# Fitting a helical minibinder to an IrrE N-terminal-like domain

How can a small protein grip a surface where glycine-rich loops run between helices bearing greasy, polar and charged side chains? Glycine offers little but backbone, and any polar group that is buried must be repaid for the water it loses. This is the problem posed by our target, an IrrE N-terminal-like domain-containing protein from Gammaproteobacteria.

Target sequence: MEKAINTILNFFDEISLPYQLVHLDDKTFLPGIKIDNGGLLIDTEKLLHPGDLLHEAGHIAINPPADRTELSGDMKYAGHTGAEETAAIAWSYAACKYINLDVTVLFHKEGYKGGSSNMIDAFESGGGFGFPLLQYWQMCEANGTPEGYPKMKVWLRSN

Starting binder, 65 residues: MSRFRAFEDIFEDQRDAIKELVKDNNEAAIKFAREMLKWLEKHAKGHDDMIEELEDMLEELEERQ

Backbone model:
């Protein structure tokens, strides 16, 4: 638990994804996590699933810089598109592989409404889904090459 | 975060991604649809209706070129 959190936070530092360790007074949609002004507010005492940090970071990372300051905790979570969700999942898997994190930390049993095994199967056996959006945004190359997805060229979308 | 529930939900999200992407760039939408079709053919045993729907969508996108 704490080791996985530290690994993820070190990764956020490496890629300059904004976050702050705080105490969250209000209930949040995901325990211990809130998006605020394009960064993460993280309450490590309330955090239940460290892999959720990667998924939420994915939502920030795949948004254009101009839109990130508009990202905040509740309506953006509830209202994001299937395209955004798909891309955030692909990003989070790439991050999981990059930091050598157990994929079940990301696709945990209490996530994805029971669909985590399907996610693991899709990404671990066939290269996953959603990476064409990341490729379109010039964040990675096509899968099937040595330098292709899940390897990333850019972690934060530039435009 | 926990929007995906079943394989069908994954398909719907990817189909919606194609529809959004075509608003920006038809060629990029075609590329996404082709990669999605490859993924479905590999992983979607028993989901021939989804493959047919995507093939029809891809045909329509290609005719717009």
């Amino acid at each position: 638990m704490e080791k996985a959190i530290n690994t993820i936070l070190n990764f956020f530092d490496e890629i300059s994804l904004p976050y702050q360790l705080v105490h969250l007074d209000d209930k949040t949609f995901l325990p211990g996590i809130k998006i605020d002004n394009g960064g993460l507010l993280i309450d490590t005492e309330k955090l239940l699933h460290p892999g959720d940090l990667l998924h939420e970071a994915g939502h920030i990372a795949i948004n254009p810089p101009a839109d990130r300051t508009e990202l905040s905790g509740d309506m953006k979570y509830a209202g994001h598109t299937g395209a955004e969700e798909t891309a955030a999942i692909a990003w989070s898997y790439a991050a999981c592989k990059y930091i050598n994190l157990d994929v079940t930390v990301l696709f945990h049993k209490e996530g994805y409404k029971g669909g985590s095994s399907n996610m693991i199967d899709a990404f671990e056996s066939g290269g996953g889904f959603g990476f064409p959006l990341l490729q379109y945004w010039q964040m990675c190359e096509a899968n099937g090459t040595p330098e292709g997805y899940p390897k990333m060229k850019v972690w934060l979308r530039s435009n | 975060m926990s929007r995906f529930r079943a394989f069908e939900d994954i398909f719907e999200d990817q189909r919606d991604a194609i529809k959004e992407l075509v608003k920006d760039n038809n060629e990029a939408a075609i590329k996404f649809a082709r990669e999605m079709l490859k993924w479905l053919e590999k992983h979607a045993k028993g989901h021939d209706d989804m493959i047919e729907e995507l093939e029809d969508m891809l045909e329509e996108l290609e005719e717009r070129q």

All structures and outcomes here are computed predictions, and real binding may differ. Each trial makes one or two swaps in the template, the best binder so far. The first template is the starting binder, which the model cannot place reliably on the target.

## Trial 1: F4→L and I10→P

What do a leucine in the binder's opening loop and a proline in helix 1 do?

Prediction: The pair comes out behind, and the template stays. Neither version docks convincingly, so contacts offer no explanation. Proline tends to disrupt helices, but its effect cannot be separated from the leucine's.

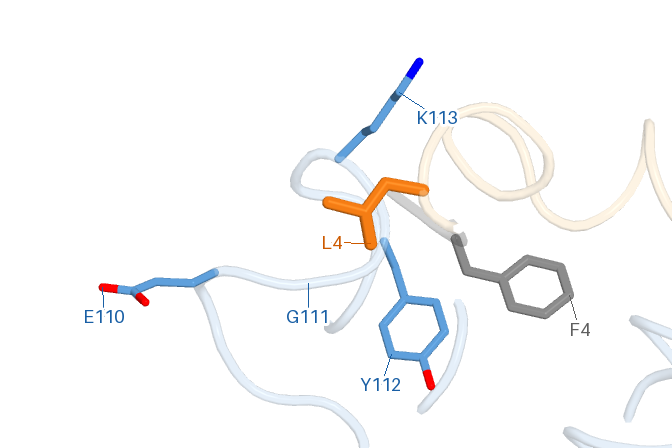
F4→L near target E110, G111, Y112 and K113, with the old binder overlaid on the new pose; close-ups show the old side chain gray, the new orange and target residues blue. Each close-up shows one of several predicted models, with close polar atoms joined by dashes; only those that persist from model to model count as bonds in the text.

## Trial 2: E35→Y and H43→Y

How does the binder fare with two tyrosines added to helix 2?

Prediction: It comes out ahead and becomes the template. A credible pose appears, in which Y35 lies against target G128 and F131 and hydrogen bonds to the G128 backbone. Y43 only grazes target D121, S125 and G126. A flat ring with a hydroxyl plausibly suits exposed glycine backbone, though neither swap is tested alone.

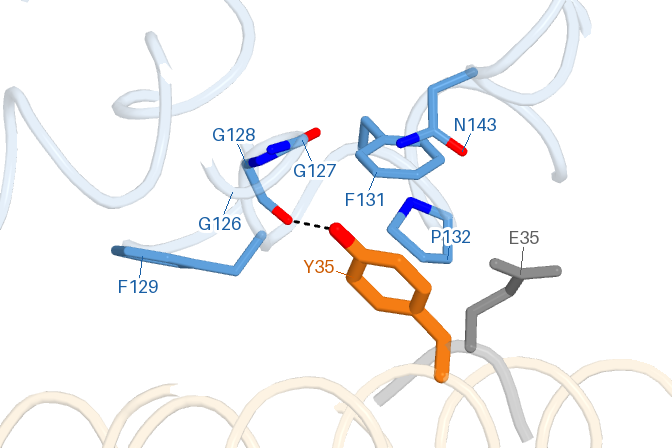
E35→Y beside target G126, G127, G128, F129 and F131.

## Trial 3: I10→Y

What if this helix 1 isoleucine becomes aromatic?

Prediction: Binding is expected to be far weaker, so I10 stays. It packs against target M119 and F129, whereas the tyrosine variant has no dependable pose. A compact nonpolar side chain may fit these greasy partners better than a long, polar-tipped ring.

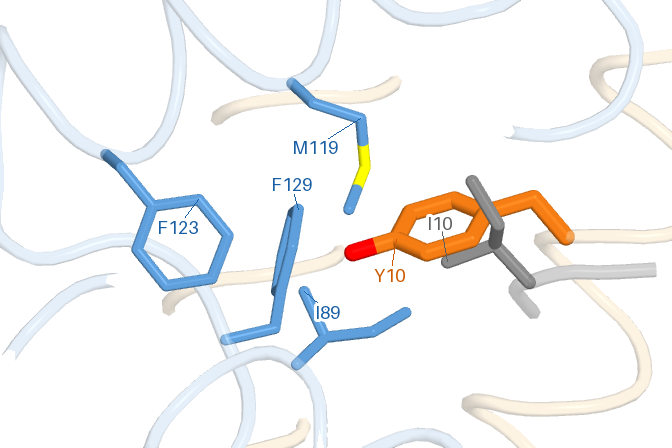
I10→Y with target I89, M119, F123 and F129.

## Trial 4: A28→L and F32→Y

What follows from a larger side chain and an extra hydroxyl on helix 2?

Prediction: The pair is predicted to boost binding, and both swaps enter the template. L28 keeps alanine's contact with target Y136 and also reaches P132. Y32 rests on target P132 as phenylalanine did, leaves L133, and hydrogen bonds to the G130 backbone. Elsewhere, binder D16 gains a hydrogen bond to the target G82 backbone, while Y35 stops packing on target G128. Added nonpolar contact and backbone pairing may both help.

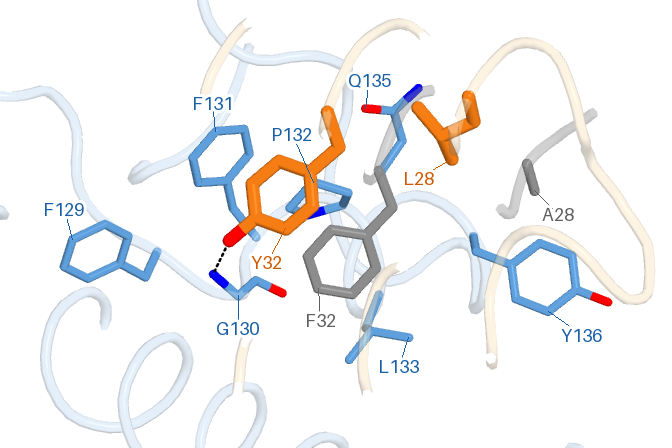
A28→L and F32→Y near target G130, P132, L133 and Y136.

## Trial 5: M1→V and Y43→I

How do branched side chains serve at the N-terminus and in helix 2?

Prediction: This variant falls far behind and is dropped. In the template, M1 packs on target F29 and Y43 just brushes target S125 and G126. After the swaps, the model cannot settle the binder in place. Such modest contacts hardly explain the loss, and either swap could be responsible.

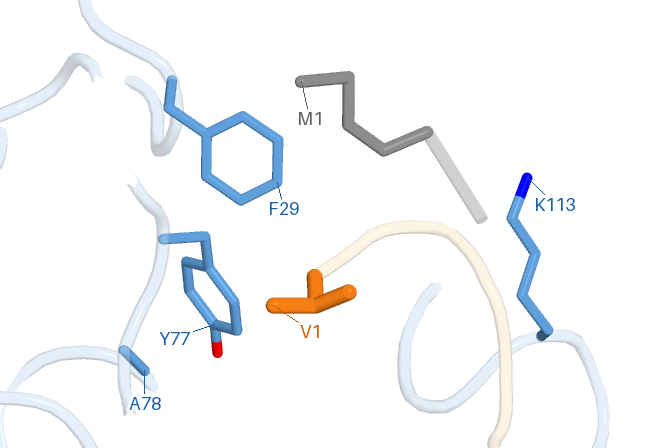
M1→V near target F29, Y77, A78 and K113, with the variant overlaid on the earlier pose.

## Trial 6: A6→Y

What does a large ring do early in helix 1?

Prediction: Predicted binding is stronger, and Y6 joins the template. Alanine scarcely reaches target G115 and N118. Tyrosine packs against both, extends to M119 and hydrogen bonds to N118, apparently filling unused space. Binder D9 also meets target K113. These gains seem to outweigh losses elsewhere, including the hydrogen bond from binder D24 to target Y136.

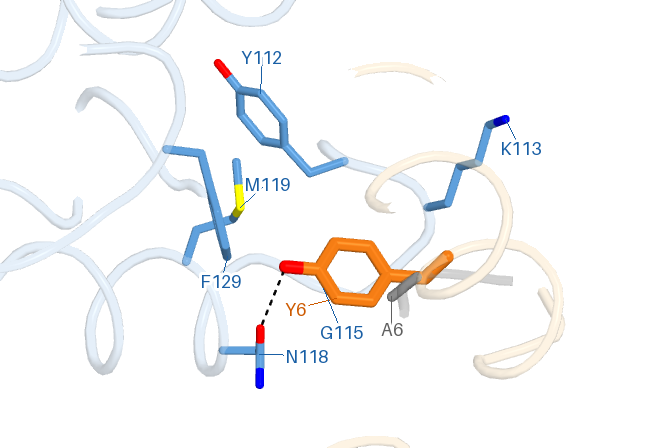
A6→Y beside target G115, N118 and M119.

## Trial 7: D24→N

Does trading an acid for its amide matter at the end of helix 1?

Prediction: The amide comes out ahead and is carried forward. D24 only packs against target Y136, while N24 also hydrogen bonds to it. Binder E20 gains a backbone hydrogen bond with Y136 too. A neutral group of the same size is probably easier to shield from water beside this ring.

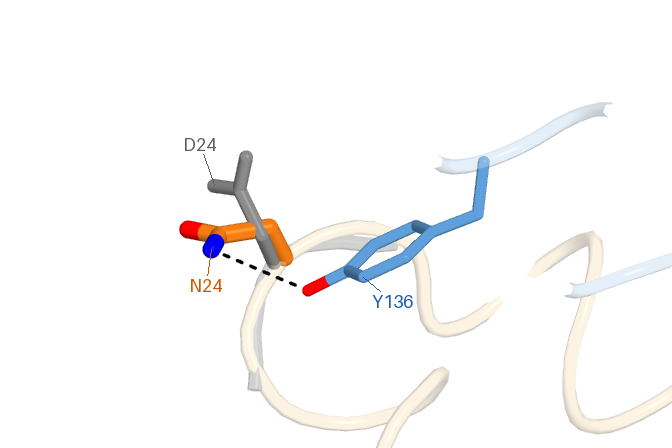
D24→N next to target Y136.

## Trial 8: Y32→A

What happens when this helix 2 side chain shrinks to a methyl group?

Prediction: The swap is predicted to diminish binding sharply, so Y32 remains. Alanine still touches target P132 but loses the packing on F131 and the hydrogen bond to the G130 backbone. Binder Y6 and Q14 lose hydrogen bonds as well, and a new salt bridge from binder K42 to target D121 does not compensate. Y32 appears to steady the wider interface.

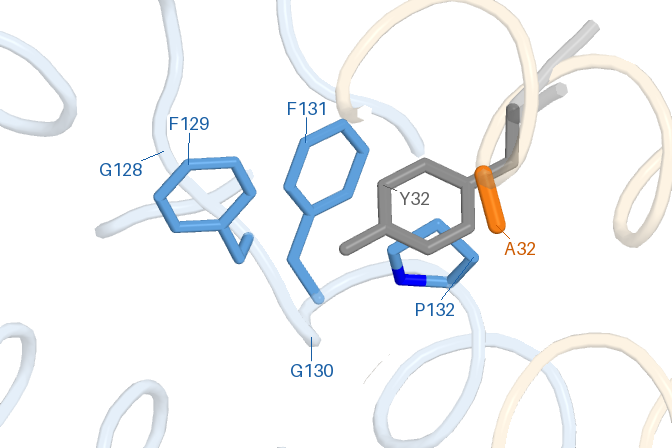
Y32→A near target G130, F131 and P132.

## Trial 9: Q14→E

What if an amide in the middle of helix 1 becomes an acid?

Prediction: Glutamate lands far behind, and the template keeps Q14. Both residues hydrogen bond to target T86 and pack on T86 and F129, so local contacts do not explain the gap. Burying a charge beside F129 may be costly. Farther away, binder Y6 and E20 lose their hydrogen bonds to the target.

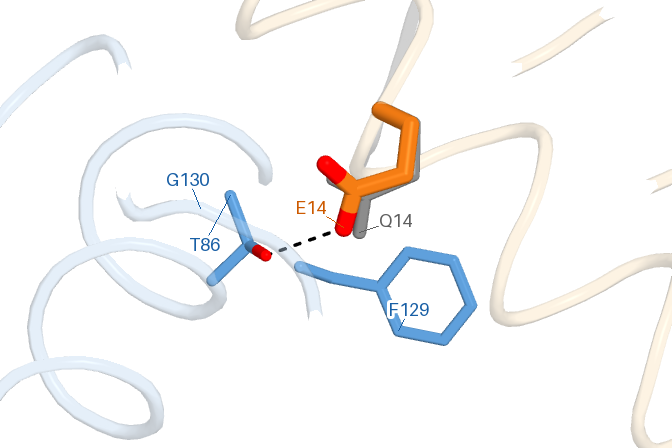
Q14→E with target T86, F129 and G130.

## Trial 10: I10→Y

How does this helix 1 swap fare in the present template?

Prediction: It comes out behind, and I10 is retained. This time the binder stays docked, with tyrosine touching target M119 and F129 just as isoleucine does. The extra bulk wins no new partner and may nudge the helix, since binder E20 loses its backbone hydrogen bond with target Y136.

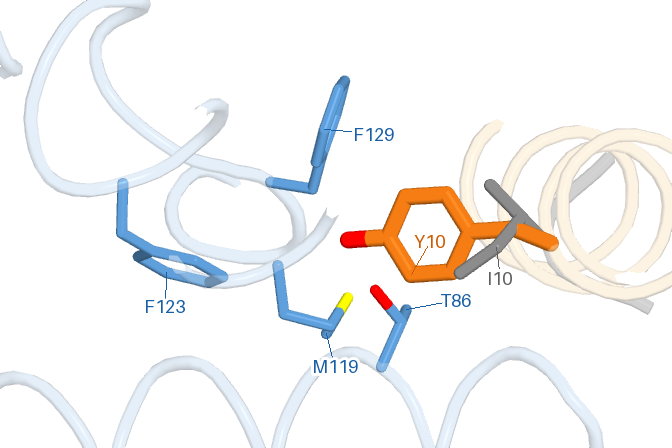
I10→Y among target T86, M119, F123 and F129.

## Trial 11: L21→M

What comes of exchanging one greasy side chain for another late in helix 1?

Prediction: Predicted binding is much weaker, so L21 stays. Methionine touches the same target residues, P132, L133 and Y136, but the binder shifts. Helix 2 gains contacts, while binder I10 leaves target M119 and D9 leaves target K113. Leucine's branched shape may fix the helix more precisely than a flexible chain can.

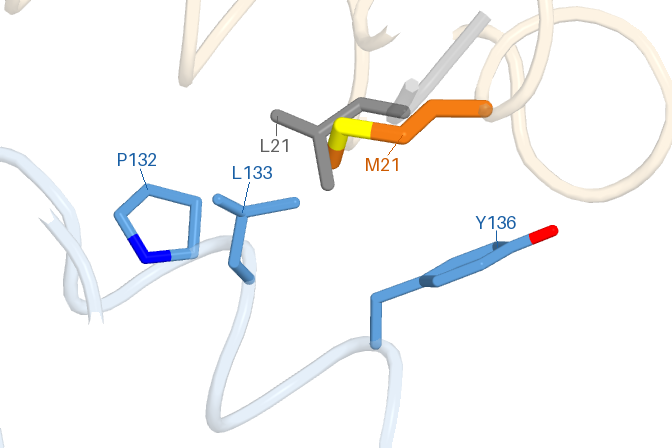
L21→M against target P132, L133 and Y136.

## Trial 12: W39→V

How does valine compare with tryptophan in helix 2?

Prediction: Valine finishes behind and is set aside. Both touch target F129, but with valine the binder moves, and its Y6 abandons target G115 and N118 for K113. The broad tryptophan ring may act as a prop that preserves the binder's orientation.

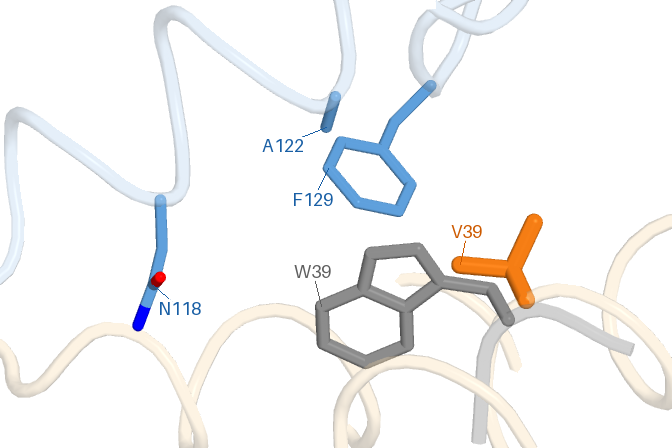
W39→V near target N118, A122 and F129.

## Trial 13: E20→D

What does shortening this helix 1 acid by one carbon do?

Prediction: Expected binding is weaker, leaving E20 in place. Glutamate packs on target L133 and shares a backbone hydrogen bond with Y136. Aspartate lacks that bond and only skims target A83 and L133. The longer carbon stem probably supplies useful packing, and glutamate also favors helices more.

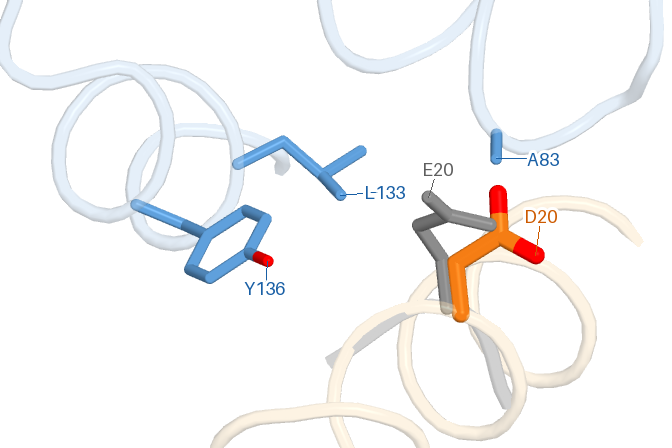
E20→D with target A83, L133 and Y136.

## Trial 14: Y32→H

What about a smaller polar ring at this helix 2 position?

Prediction: Histidine is predicted to diminish binding greatly, and the template is unchanged. It packs on target F129 and P132 but gives up tyrosine's contact with F131 and its bond to the G130 backbone. Together with the alanine result, this suggests that the site rewards tyrosine's full reach.

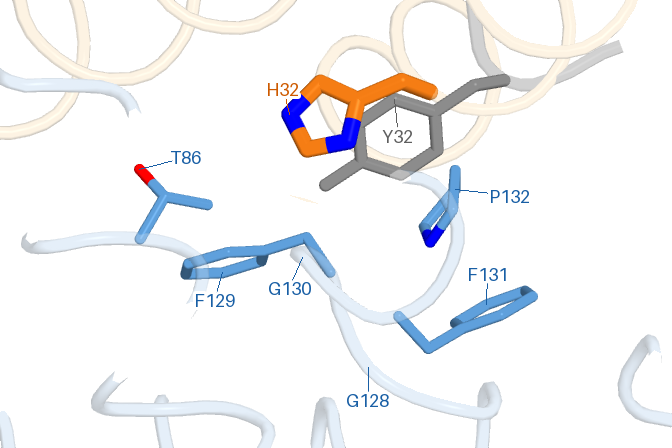
Y32→H beside target F129, G130, F131 and P132.

## Trial 15: I10→Y and N24→Q

How do two larger side chains on helix 1 work together?

Prediction: They come out far behind, and neither is kept. Y10 touches target F129 but loses M119. Q24 preserves asparagine's packing and hydrogen bond with target Y136, yet binder E20 and L21 lose their links to that residue. The longer amide may hold the helix away, but it is never tested alone, and Y10 is unfavorable by itself.

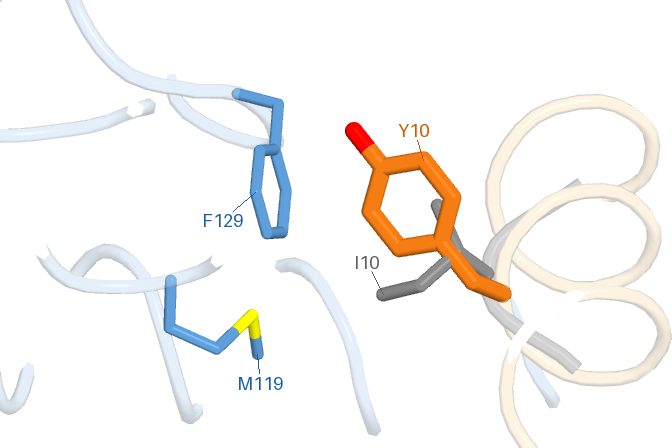
I10→Y next to target M119 and F129.

## Trial 16: I10→Y and D13→Y

What do tyrosines on neighboring turns of helix 1 bring?

Prediction: Predicted binding is weaker, so the template stands. Y10 retains isoleucine's target partners, M119 and F129, and Y13 adds target E85 to aspartate's contact with G82. However, binder Y6 and E20 lose hydrogen bonds, and D9 leaves target K113. Because Y10 already trails alone, the effect of Y13 remains uncertain.

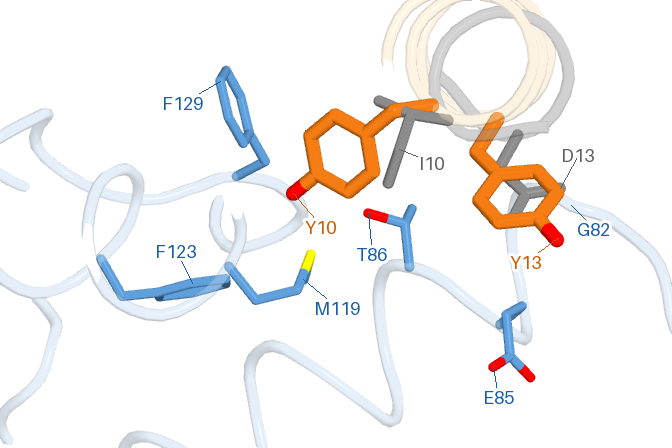
I10→Y and D13→Y near target G82, E85, M119 and F129.

## What this target wants from a binder

The best design is the template from trial 7, carrying A6→Y, D24→N, A28→L, F32→Y, E35→Y and H43→Y. It comes out far ahead of the start, with a confidently predicted interface.

Final binder: MSRFRYFEDIFEDQRDAIKELVKNNNELAIKYARYMLKWLEKYAKGHDDMIEELEDMLEELEERQ

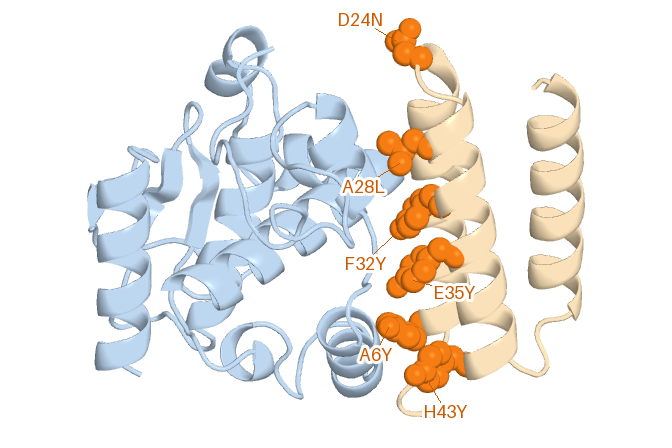
The final complex, with the target pale blue, the binder pale orange and side chains that differ from the start as orange spheres.

On helix 1, the predictions favor tyrosine at 6 against target G115, N118 and M119, compact isoleucine at 10 against M119 and F129, and neutral glutamine at 14 beside T86. Around target L133 and Y136, they favor long-stemmed glutamate at 20, branched leucine at 21 and neutral asparagine at 24. Binder D9 forms a salt bridge with target K113 and D16 bonds to the G82 backbone, though neither is varied.

On helix 2, they favor tyrosine at 32, reaching the target G130 backbone, and bulky tryptophan at 39 on F129. Binder L28 on target P132 and Y35 along the glycine-rich loop also carry the interface, but each arrives in a paired swap.

The predictions argue against tyrosine at 10, acids at 14 or 24, methionine at 21, and smaller side chains at 20, 32 or 39. Keeping the same local contacts is not enough: the favored side chains also preserve the fit along the rest of both helices.